Tuning a nanobody against a plant autophagy protein

The target is an autophagy-related protein from a flowering plant. Its binding site runs along an exposed beta strand and spreads onto the neighboring helices and loops.

Target sequence: MAKSYFKQENDLEKRKAEAARIREKYTDRIPVIVEKAENSDIPSIDKKKYLVPADLTVGQFVYVIRKRIKLSPEKAIFIFVDNVLPPTGAIMSAIYEEKKDEDGFLYVSYSGENTFGW

Starting nanobody: EVQLLESGGGEVQPGGSLRLSCAASGFLVSENDMSWYRQAPGKQREWVSTIETSGKTSYAESVKGRFTISRDNAKNTLYLQMSSLRAEDTAVYYCAKLGSDPVGDYEELKFYWGQGTLVTVKP

Predicted starting complex, target first:
């Protein structure tokens, strides 16, 4: 069972409408929801909604998340899309087209461990 | 309005040195992680160096020990001191920041680039 607070708090029709509006207004951005993976002791992020440039890499996005949670430089962080750790050189827009949710958002989880859920 | 203006490029012999500058306006260099990138002809733009707001510096392996990133917060200027230059360092060098601004309950991420300054290391 995927556990997303954003999905729990917003029904599918609201999420679809929001993602469609965002994509229409910001045609060169992708809408991304960032949430902490379950059972991770990594700090919580203060902002979960992002408009991401089409050509941003996974590694660059990880850096953004790291800064938002103020993670100490010696501690690891990993991001997951659809329970898979994408390569750091992968382009976020390519991941979006392949892995976006039916609602039009890309869901990204972050964790201090490189194995999602386990 | 965010603006970045690179300068200090030129032609240099192998083993030579150059200091690149990036004058910033519309934001404070002291409050942003700042980076240098470079792009050789026919190649992808590649990361060179970053200075974080804390002052921590990091470098691509290919330039480590030869290049030094620094900043002057009073002048709102970023620098790249390049030494022991090699032909492979020939490229257009860009000053960059990845910024974010709130848009409703979103953070909109944006790349900001300068126009670049050409460094040519003669063979």
């Amino acid at each position: 069972m995927a556990k997303s607070y954003f999905k729990q708090e917003n029904d599918l029709e609201k999420r679809k409408a929001e993602a469609a509006r965002i994509r229409e207004k910001y045609t060169d951005r992708i809408p991304v929801i960032v949430e902490k993976a379950e059972n991770s002791d990594i700090p919580s992020i203060d902002k979960k909604k992002y408009l991401v440039p089409a050509d941003l890499t996974v590694g660059q996005f990880v850096y953004v998340i790291r800064k938002r949670i103020k993670l100490s430089p010696e501690k690891a962080i990993f991001i997951f899309v659809d329970n898979v750790l994408p390569p750091t050189g992968a382009i976020m827009s390519a991941i979006y087209e392949e892995k976006k949710d039916e609602d039009g958002f890309l869901y990204v989880s972050y964790s201090g461990e490189n194995t999602f859920g386990w | 309005e965010v603006q970045l203006l690179e300068s200090g490029g030129g032609e240099v012999q192998p083993g030579g040195s150059l200091r690149l500058s990036c004058a910033a306006s519309g934001f404070l260099v002291s409050e942003n992680d700042m980076s240098w990138y470079r792009q050789a002809p026919g190649k992808q733009r590649e990361w060179v160096s970053t200075i974080e707001t804390s002052g921590k510096t990091s470098y691509a392996e290919s330039v480590k020990g030869r290049f030094t990133i620094s900043r002057d917060n009073a002048k709102n200027t970023l620098y790249l001191q390049m030494s022991s230059l090699r032909a492979e360092d020939t490229a257009v060098y860009y000053c960059a920041k990845l910024g974010s601004d709130p848009v409703g309950d979103y953070e909109e991420l944006k790349f900001y680039w300068g126009q670049g300054t050409l460094v040519t290391v003669k063979p």

Every structure here is computed, and every verdict on binding is a prediction, not a measurement. Each mutant is compared with the parent, the best design so far. Residues are numbered sequentially along each chain, not by an antibody scheme.

1. Y106F removes the hydroxyl from a tyrosine in the binder's CDR3 loop, which hydrogen-bonds to target Glu18 and nestles among Ile22, Lys49, Tyr50, Leu51 and Phe105. After this mutation, predicted affinity is level with the parent's. The ring keeps its neighbors and binder Val103 meets target Tyr26, so the lost hydrogen bond appears dispensable.

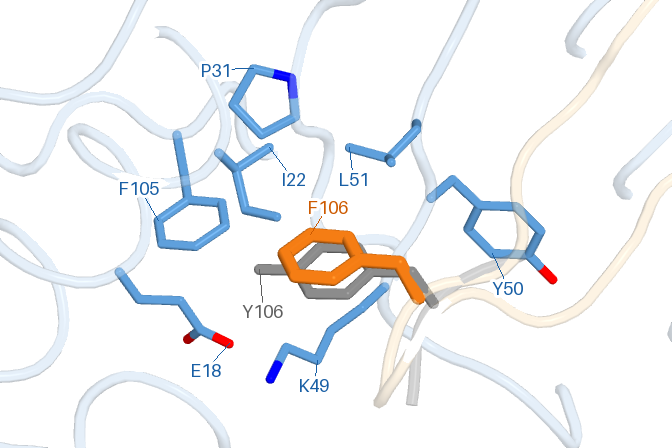
Y106F among target Glu18, Ile22 and Leu51, with the old side chain gray, the new one orange and target residues blue. In every panel, a dashed line is a polar contact in that particular model; the discussion ignores those that don't recur across predictions.

2. E108Y replaces a CDR3 glutamate that touches target Leu51 and forms a salt bridge with Arg29. With it built in, the target is expected to find the binder an unchanged partner. Tyrosine hydrogen-bonds to Arg29 and reaches target Tyr26, perhaps making up for the salt bridge.

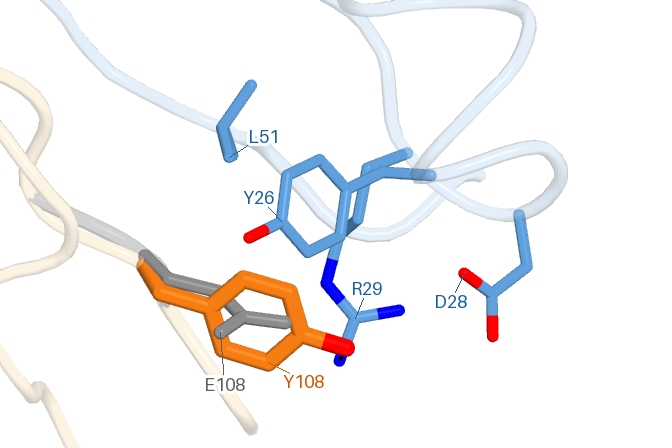
E108Y beside target Tyr26, Arg29 and Leu51.

3. S100Y enlarges a CDR3 serine that only grazes target Arg68. Put simply, the binder is predicted to stick much as before. The ring rests on target Val64 while binder Glu107 loses its packing against Arg68, possibly an even trade.

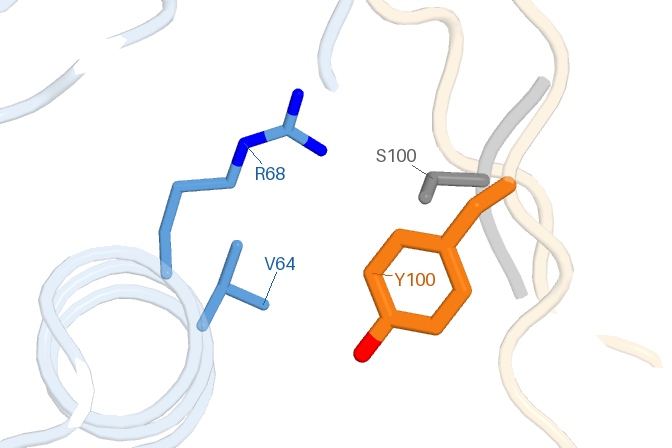
S100Y near target Val64 and Arg68.

4. F111Y adds a hydroxyl to a CDR3 ring lying against target Leu56 and Gln60. Computed affinity stays near the parent's. A hydrogen bond to Gln60 replaces that packing and seems to be worth about as much.

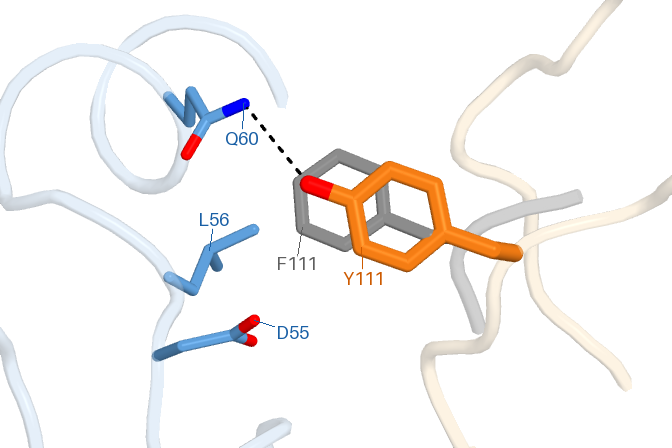
F111Y with target Asp55, Leu56 and Gln60.

5. Y106G strips away the whole side chain that sits among target Glu18, Ile22 and Leu51. In the model, the target finds this an equally good partner. Glycine merely brushes target Lys47 and Lys49. Binder Val103 and Glu108 pick up target Tyr26, but the contacts don't fully explain why losing the ring costs so little.

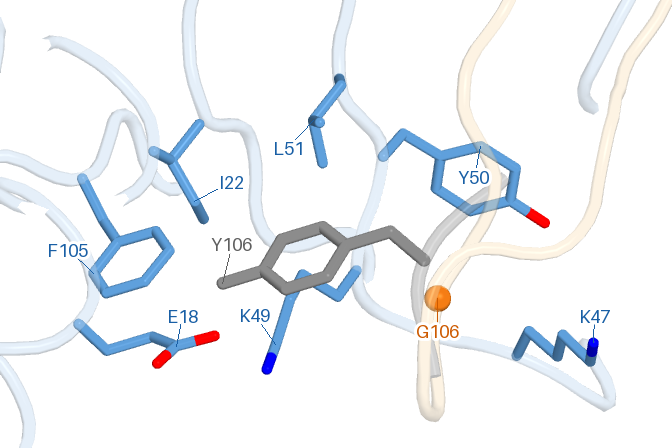
Y106G amid target Glu18, Ile22, Lys47 and Lys49.

6. E107I changes a CDR3 glutamate that lies against target Lys47 and Tyr50, forms a salt bridge with Arg68, and pairs its backbone with Lys49 and Leu51. The mutation is predicted to make the binder stick more tightly, and this mutant becomes the parent. Isoleucine keeps the backbone pairing and touches Lys47, Tyr50 and Arg68 without the salt bridge. A branched, strand-favoring side chain may suit the spot, at least in this background.

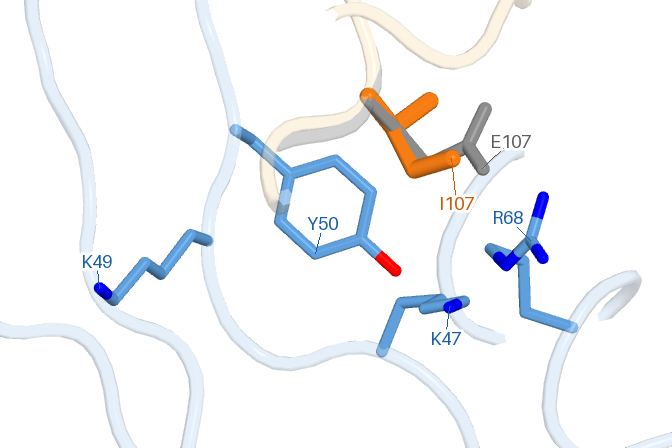
E107I against target Lys47, Tyr50 and Arg68.

7. Y106D puts an acid in place of the binder tyrosine that hydrogen-bonds to target Glu18. The mutant shows a predicted loss in affinity. Aspartate forms salt bridges with target Arg21 and Lys49, but it sits close to Glu18, and binder Asp105 loses its hold on Lys49. Since glycine is tolerated in the earlier parent, misplaced charge is a likelier cause than the missing ring.

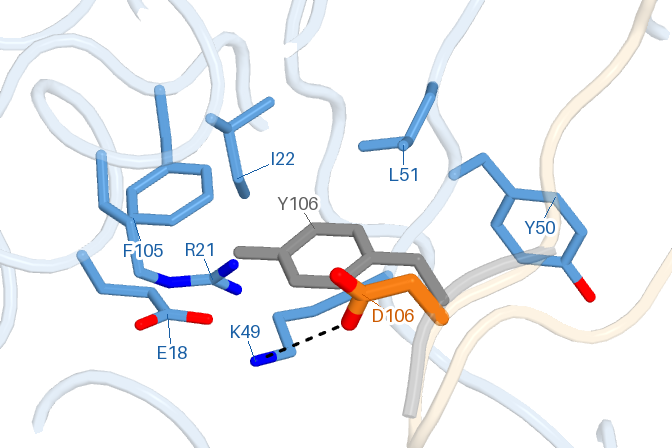
Y106D near target Glu18, Arg21 and Lys49.

8. T50L swaps out a CDR2 threonine that skims target Tyr63. With leucine there, the target is expected to find the binder neither tighter nor looser. Leucine does settle against Tyr63, but the contact apparently adds little.

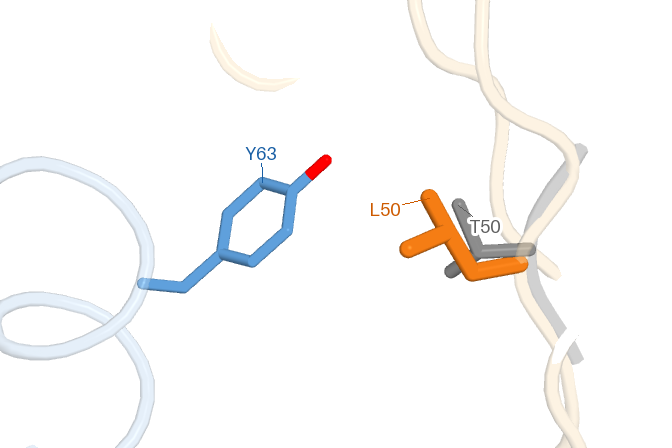
T50L beside target Tyr63.

9. K56V shortens a CDR2 lysine in faint contact with target Pro73. In short, the modelled binder holds on as before. Valine makes no lasting contact with the target, suggesting a position on the fringe of the interface.

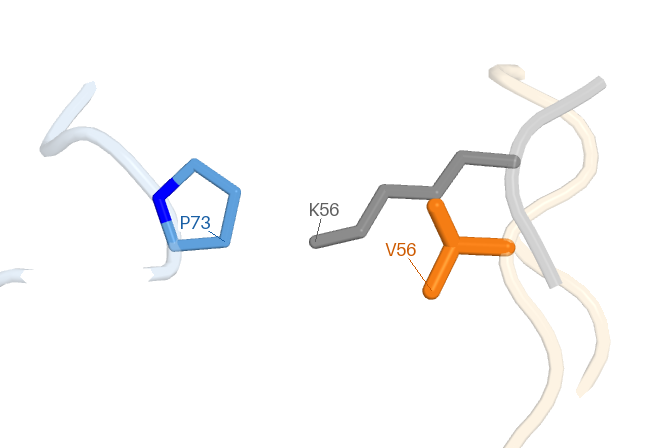
K56V and target Pro73.

10. L109H alters a CDR3 leucine tucked against target Pro53, Phe61 and Val64, its backbone hydrogen-bonded to Arg29 and Leu51. Predicted affinity falls far below the parent's. Histidine keeps the backbone bonds and touches target Val52, but loses Phe61. A polar ring is probably a poor match for this greasy pocket.

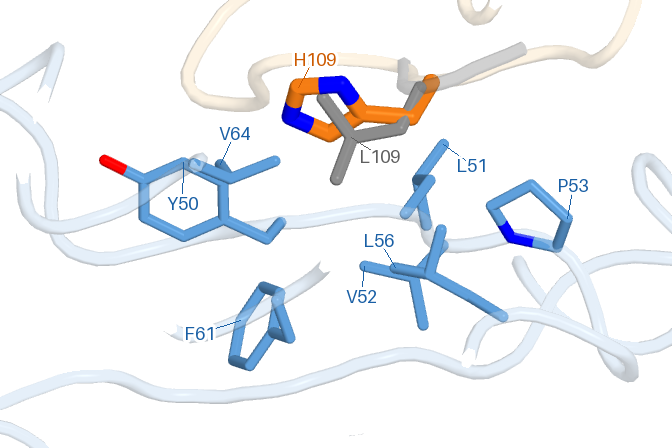
L109H among target Val52, Pro53, Phe61 and Val64.

11. K110F replaces a CDR3 lysine that hardly reaches target Arg29. The target is predicted to find this mutant a tighter partner, and it becomes the parent. Phenylalanine itself only grazes target Arg29 and Pro53. Elsewhere, binder Ser35 gains a hydrogen bond to target Gln60, and binder Tyr37 leans on target Asp55 and bonds to its backbone. The benefit may be indirect, through a shift in how the nanobody sits.

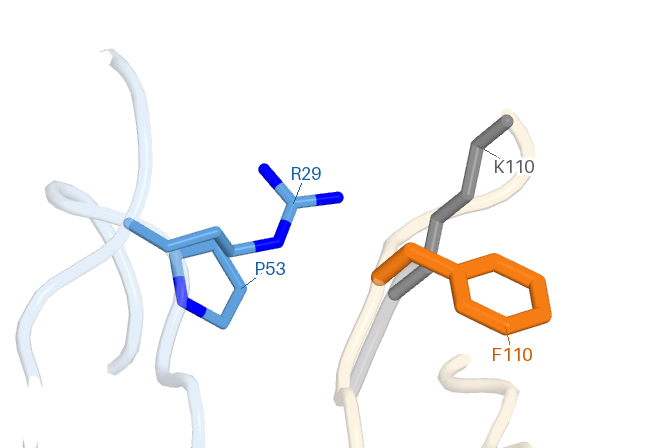
K110F near target Arg29 and Pro53.

12. L109F offers a larger hydrophobic side chain to the leucine's pocket, lined by target Pro53, Phe61 and Val64. Put simply, the binder is expected to stick less tightly. Phenylalanine keeps those contacts and adds target Tyr50, Val52 and Leu56. Touching more is not always fitting better, and the rigid ring may crowd the pocket.

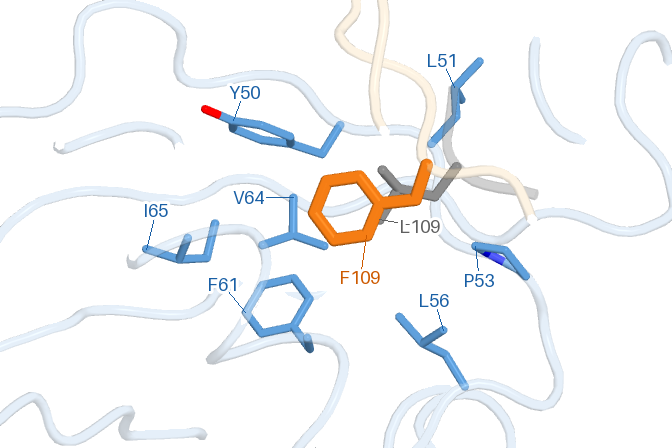
L109F among target Tyr50, Leu56, Phe61 and Val64.

13. D105Q neutralizes a CDR3 aspartate that forms a salt bridge with target Lys49 but lies near the like-charged Glu18. Afterward, computed affinity is on a par with the parent's. Glutamine hydrogen-bonds to Lys49, so the lost attraction and the relieved repulsion may cancel.

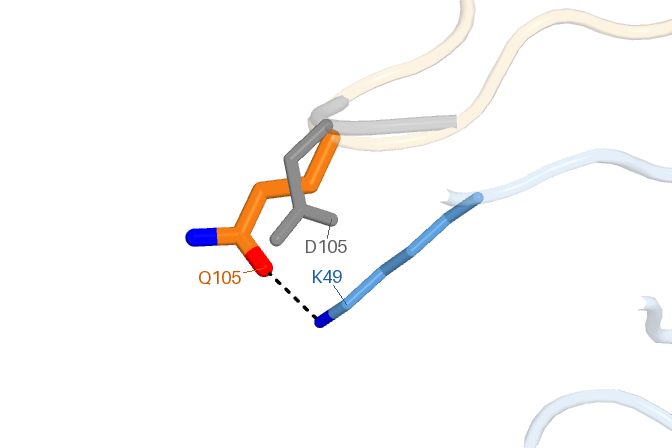
D105Q beside target Lys49.

14. D33L replaces a CDR1 aspartate that, in this parent, simply rests against target Tyr63. With this mutation, the target is predicted to find the binder a far tighter partner, and the mutant becomes the parent. Leucine covers both target Gln60 and Tyr63, and binder Thr50 gains a hydrogen bond to Gln60, though binder Leu109 slips off target Pro53. A nonpolar side chain probably packs here without the cost of burying a charge.

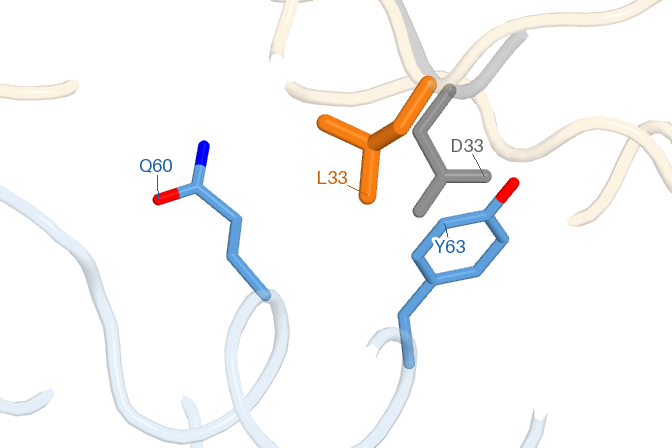
D33L against target Gln60 and Tyr63.

15. L33Y trades that leucine, lying on target Gln60 and Tyr63, for an aromatic ring. The mutant shows a large predicted loss in affinity. Tyrosine keeps both neighbors and hydrogen-bonds to the backbone of target Gly59, but binder Thr50 loses its bond to Gln60 and binder Glu52 leaves Tyr63. The extra bulk likely unsettles the surrounding fit.

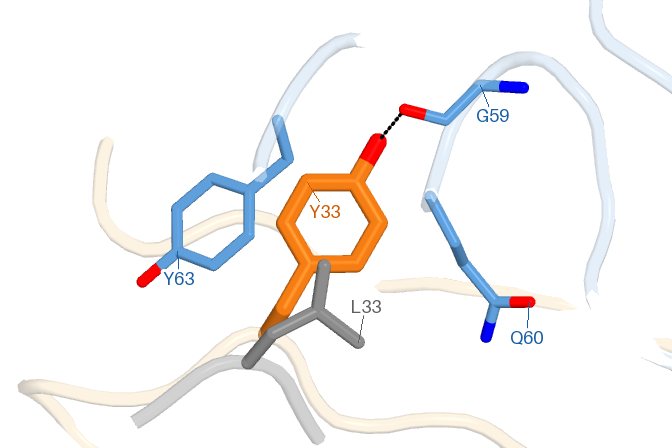
L33Y with target Gly59, Gln60 and Tyr63.

16. I107E restores glutamate where the binder's isoleucine touches target Lys47, Tyr50 and Arg68. The target is expected to find this an essentially unchanged partner. A salt bridge replaces the packing on Arg68, and the backbone pairing holds. Isoleucine's earlier advantage seems to depend on the rest of the design, for reasons the contacts don't reveal.

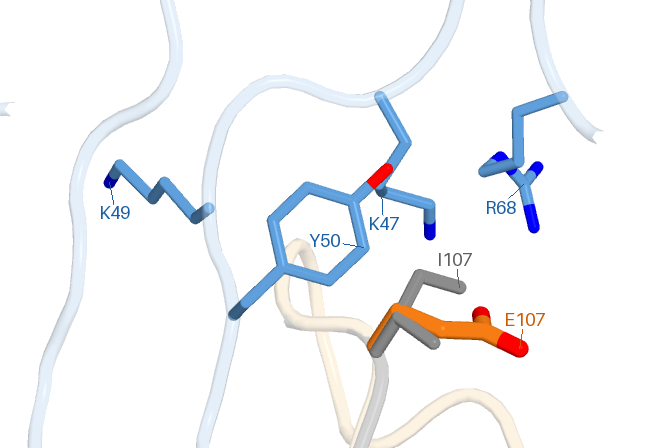
I107E beside target Lys47, Tyr50 and Arg68.

17. N32R puts a long, positive side chain in place of a CDR1 asparagine that just brushes target Tyr63. The binder is predicted to stick about as well as before. Arginine makes the same glancing contact and apparently finds no partner for its charge.

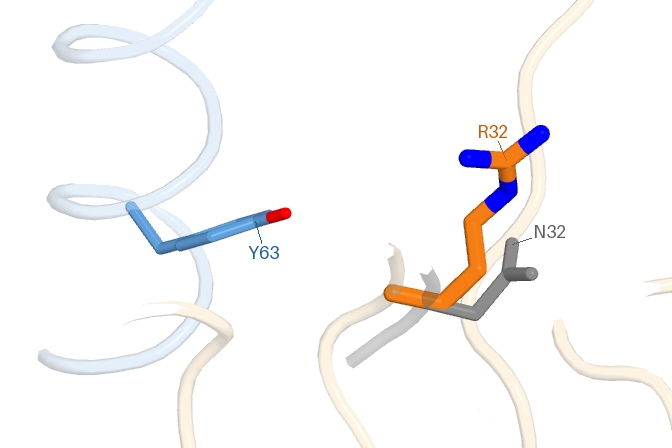
N32R near target Tyr63.

The best design is mutant 14, which carries D33L+E107I+K110F and is predicted to bind far more tightly than the starting nanobody.

Its sequence: EVQLLESGGGEVQPGGSLRLSCAASGFLVSENLMSWYRQAPGKQREWVSTIETSGKTSYAESVKGRFTISRDNAKNTLYLQMSSLRAEDTAVYYCAKLGSDPVGDYIELFFYWGQGTLVTVKP

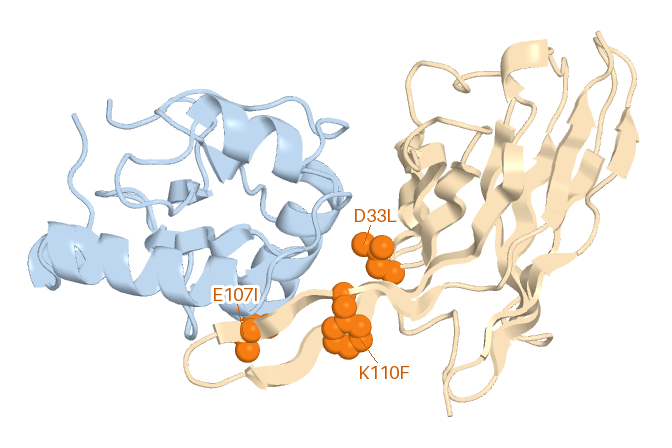
The final complex, with the target pale blue, the binder pale orange and the D33L+E107I+K110F side chains as orange spheres.

So what does this target want? The predictions favor a CDR3 whose backbone, at positions 107 and 109, pairs with the target strand at Lys49 and Leu51. They also favor leucine in two places: binder position 109, against target Phe61 and Val64, and binder position 33, against target Gln60 and Tyr63. Phenylalanine at binder position 110 helps, perhaps indirectly, while 107 takes either isoleucine or glutamate in the final design.

The predictions argue against histidine or phenylalanine at binder position 109, aspartate or tyrosine at 33, and an acid at 106 next to target Glu18. Binder positions 32, 50, 56, 100, 105, 108 and 111 each tolerate the one substitution tried, without gaining from it. On this surface, a nonpolar side chain of fitting size appears to matter more than an extra contact.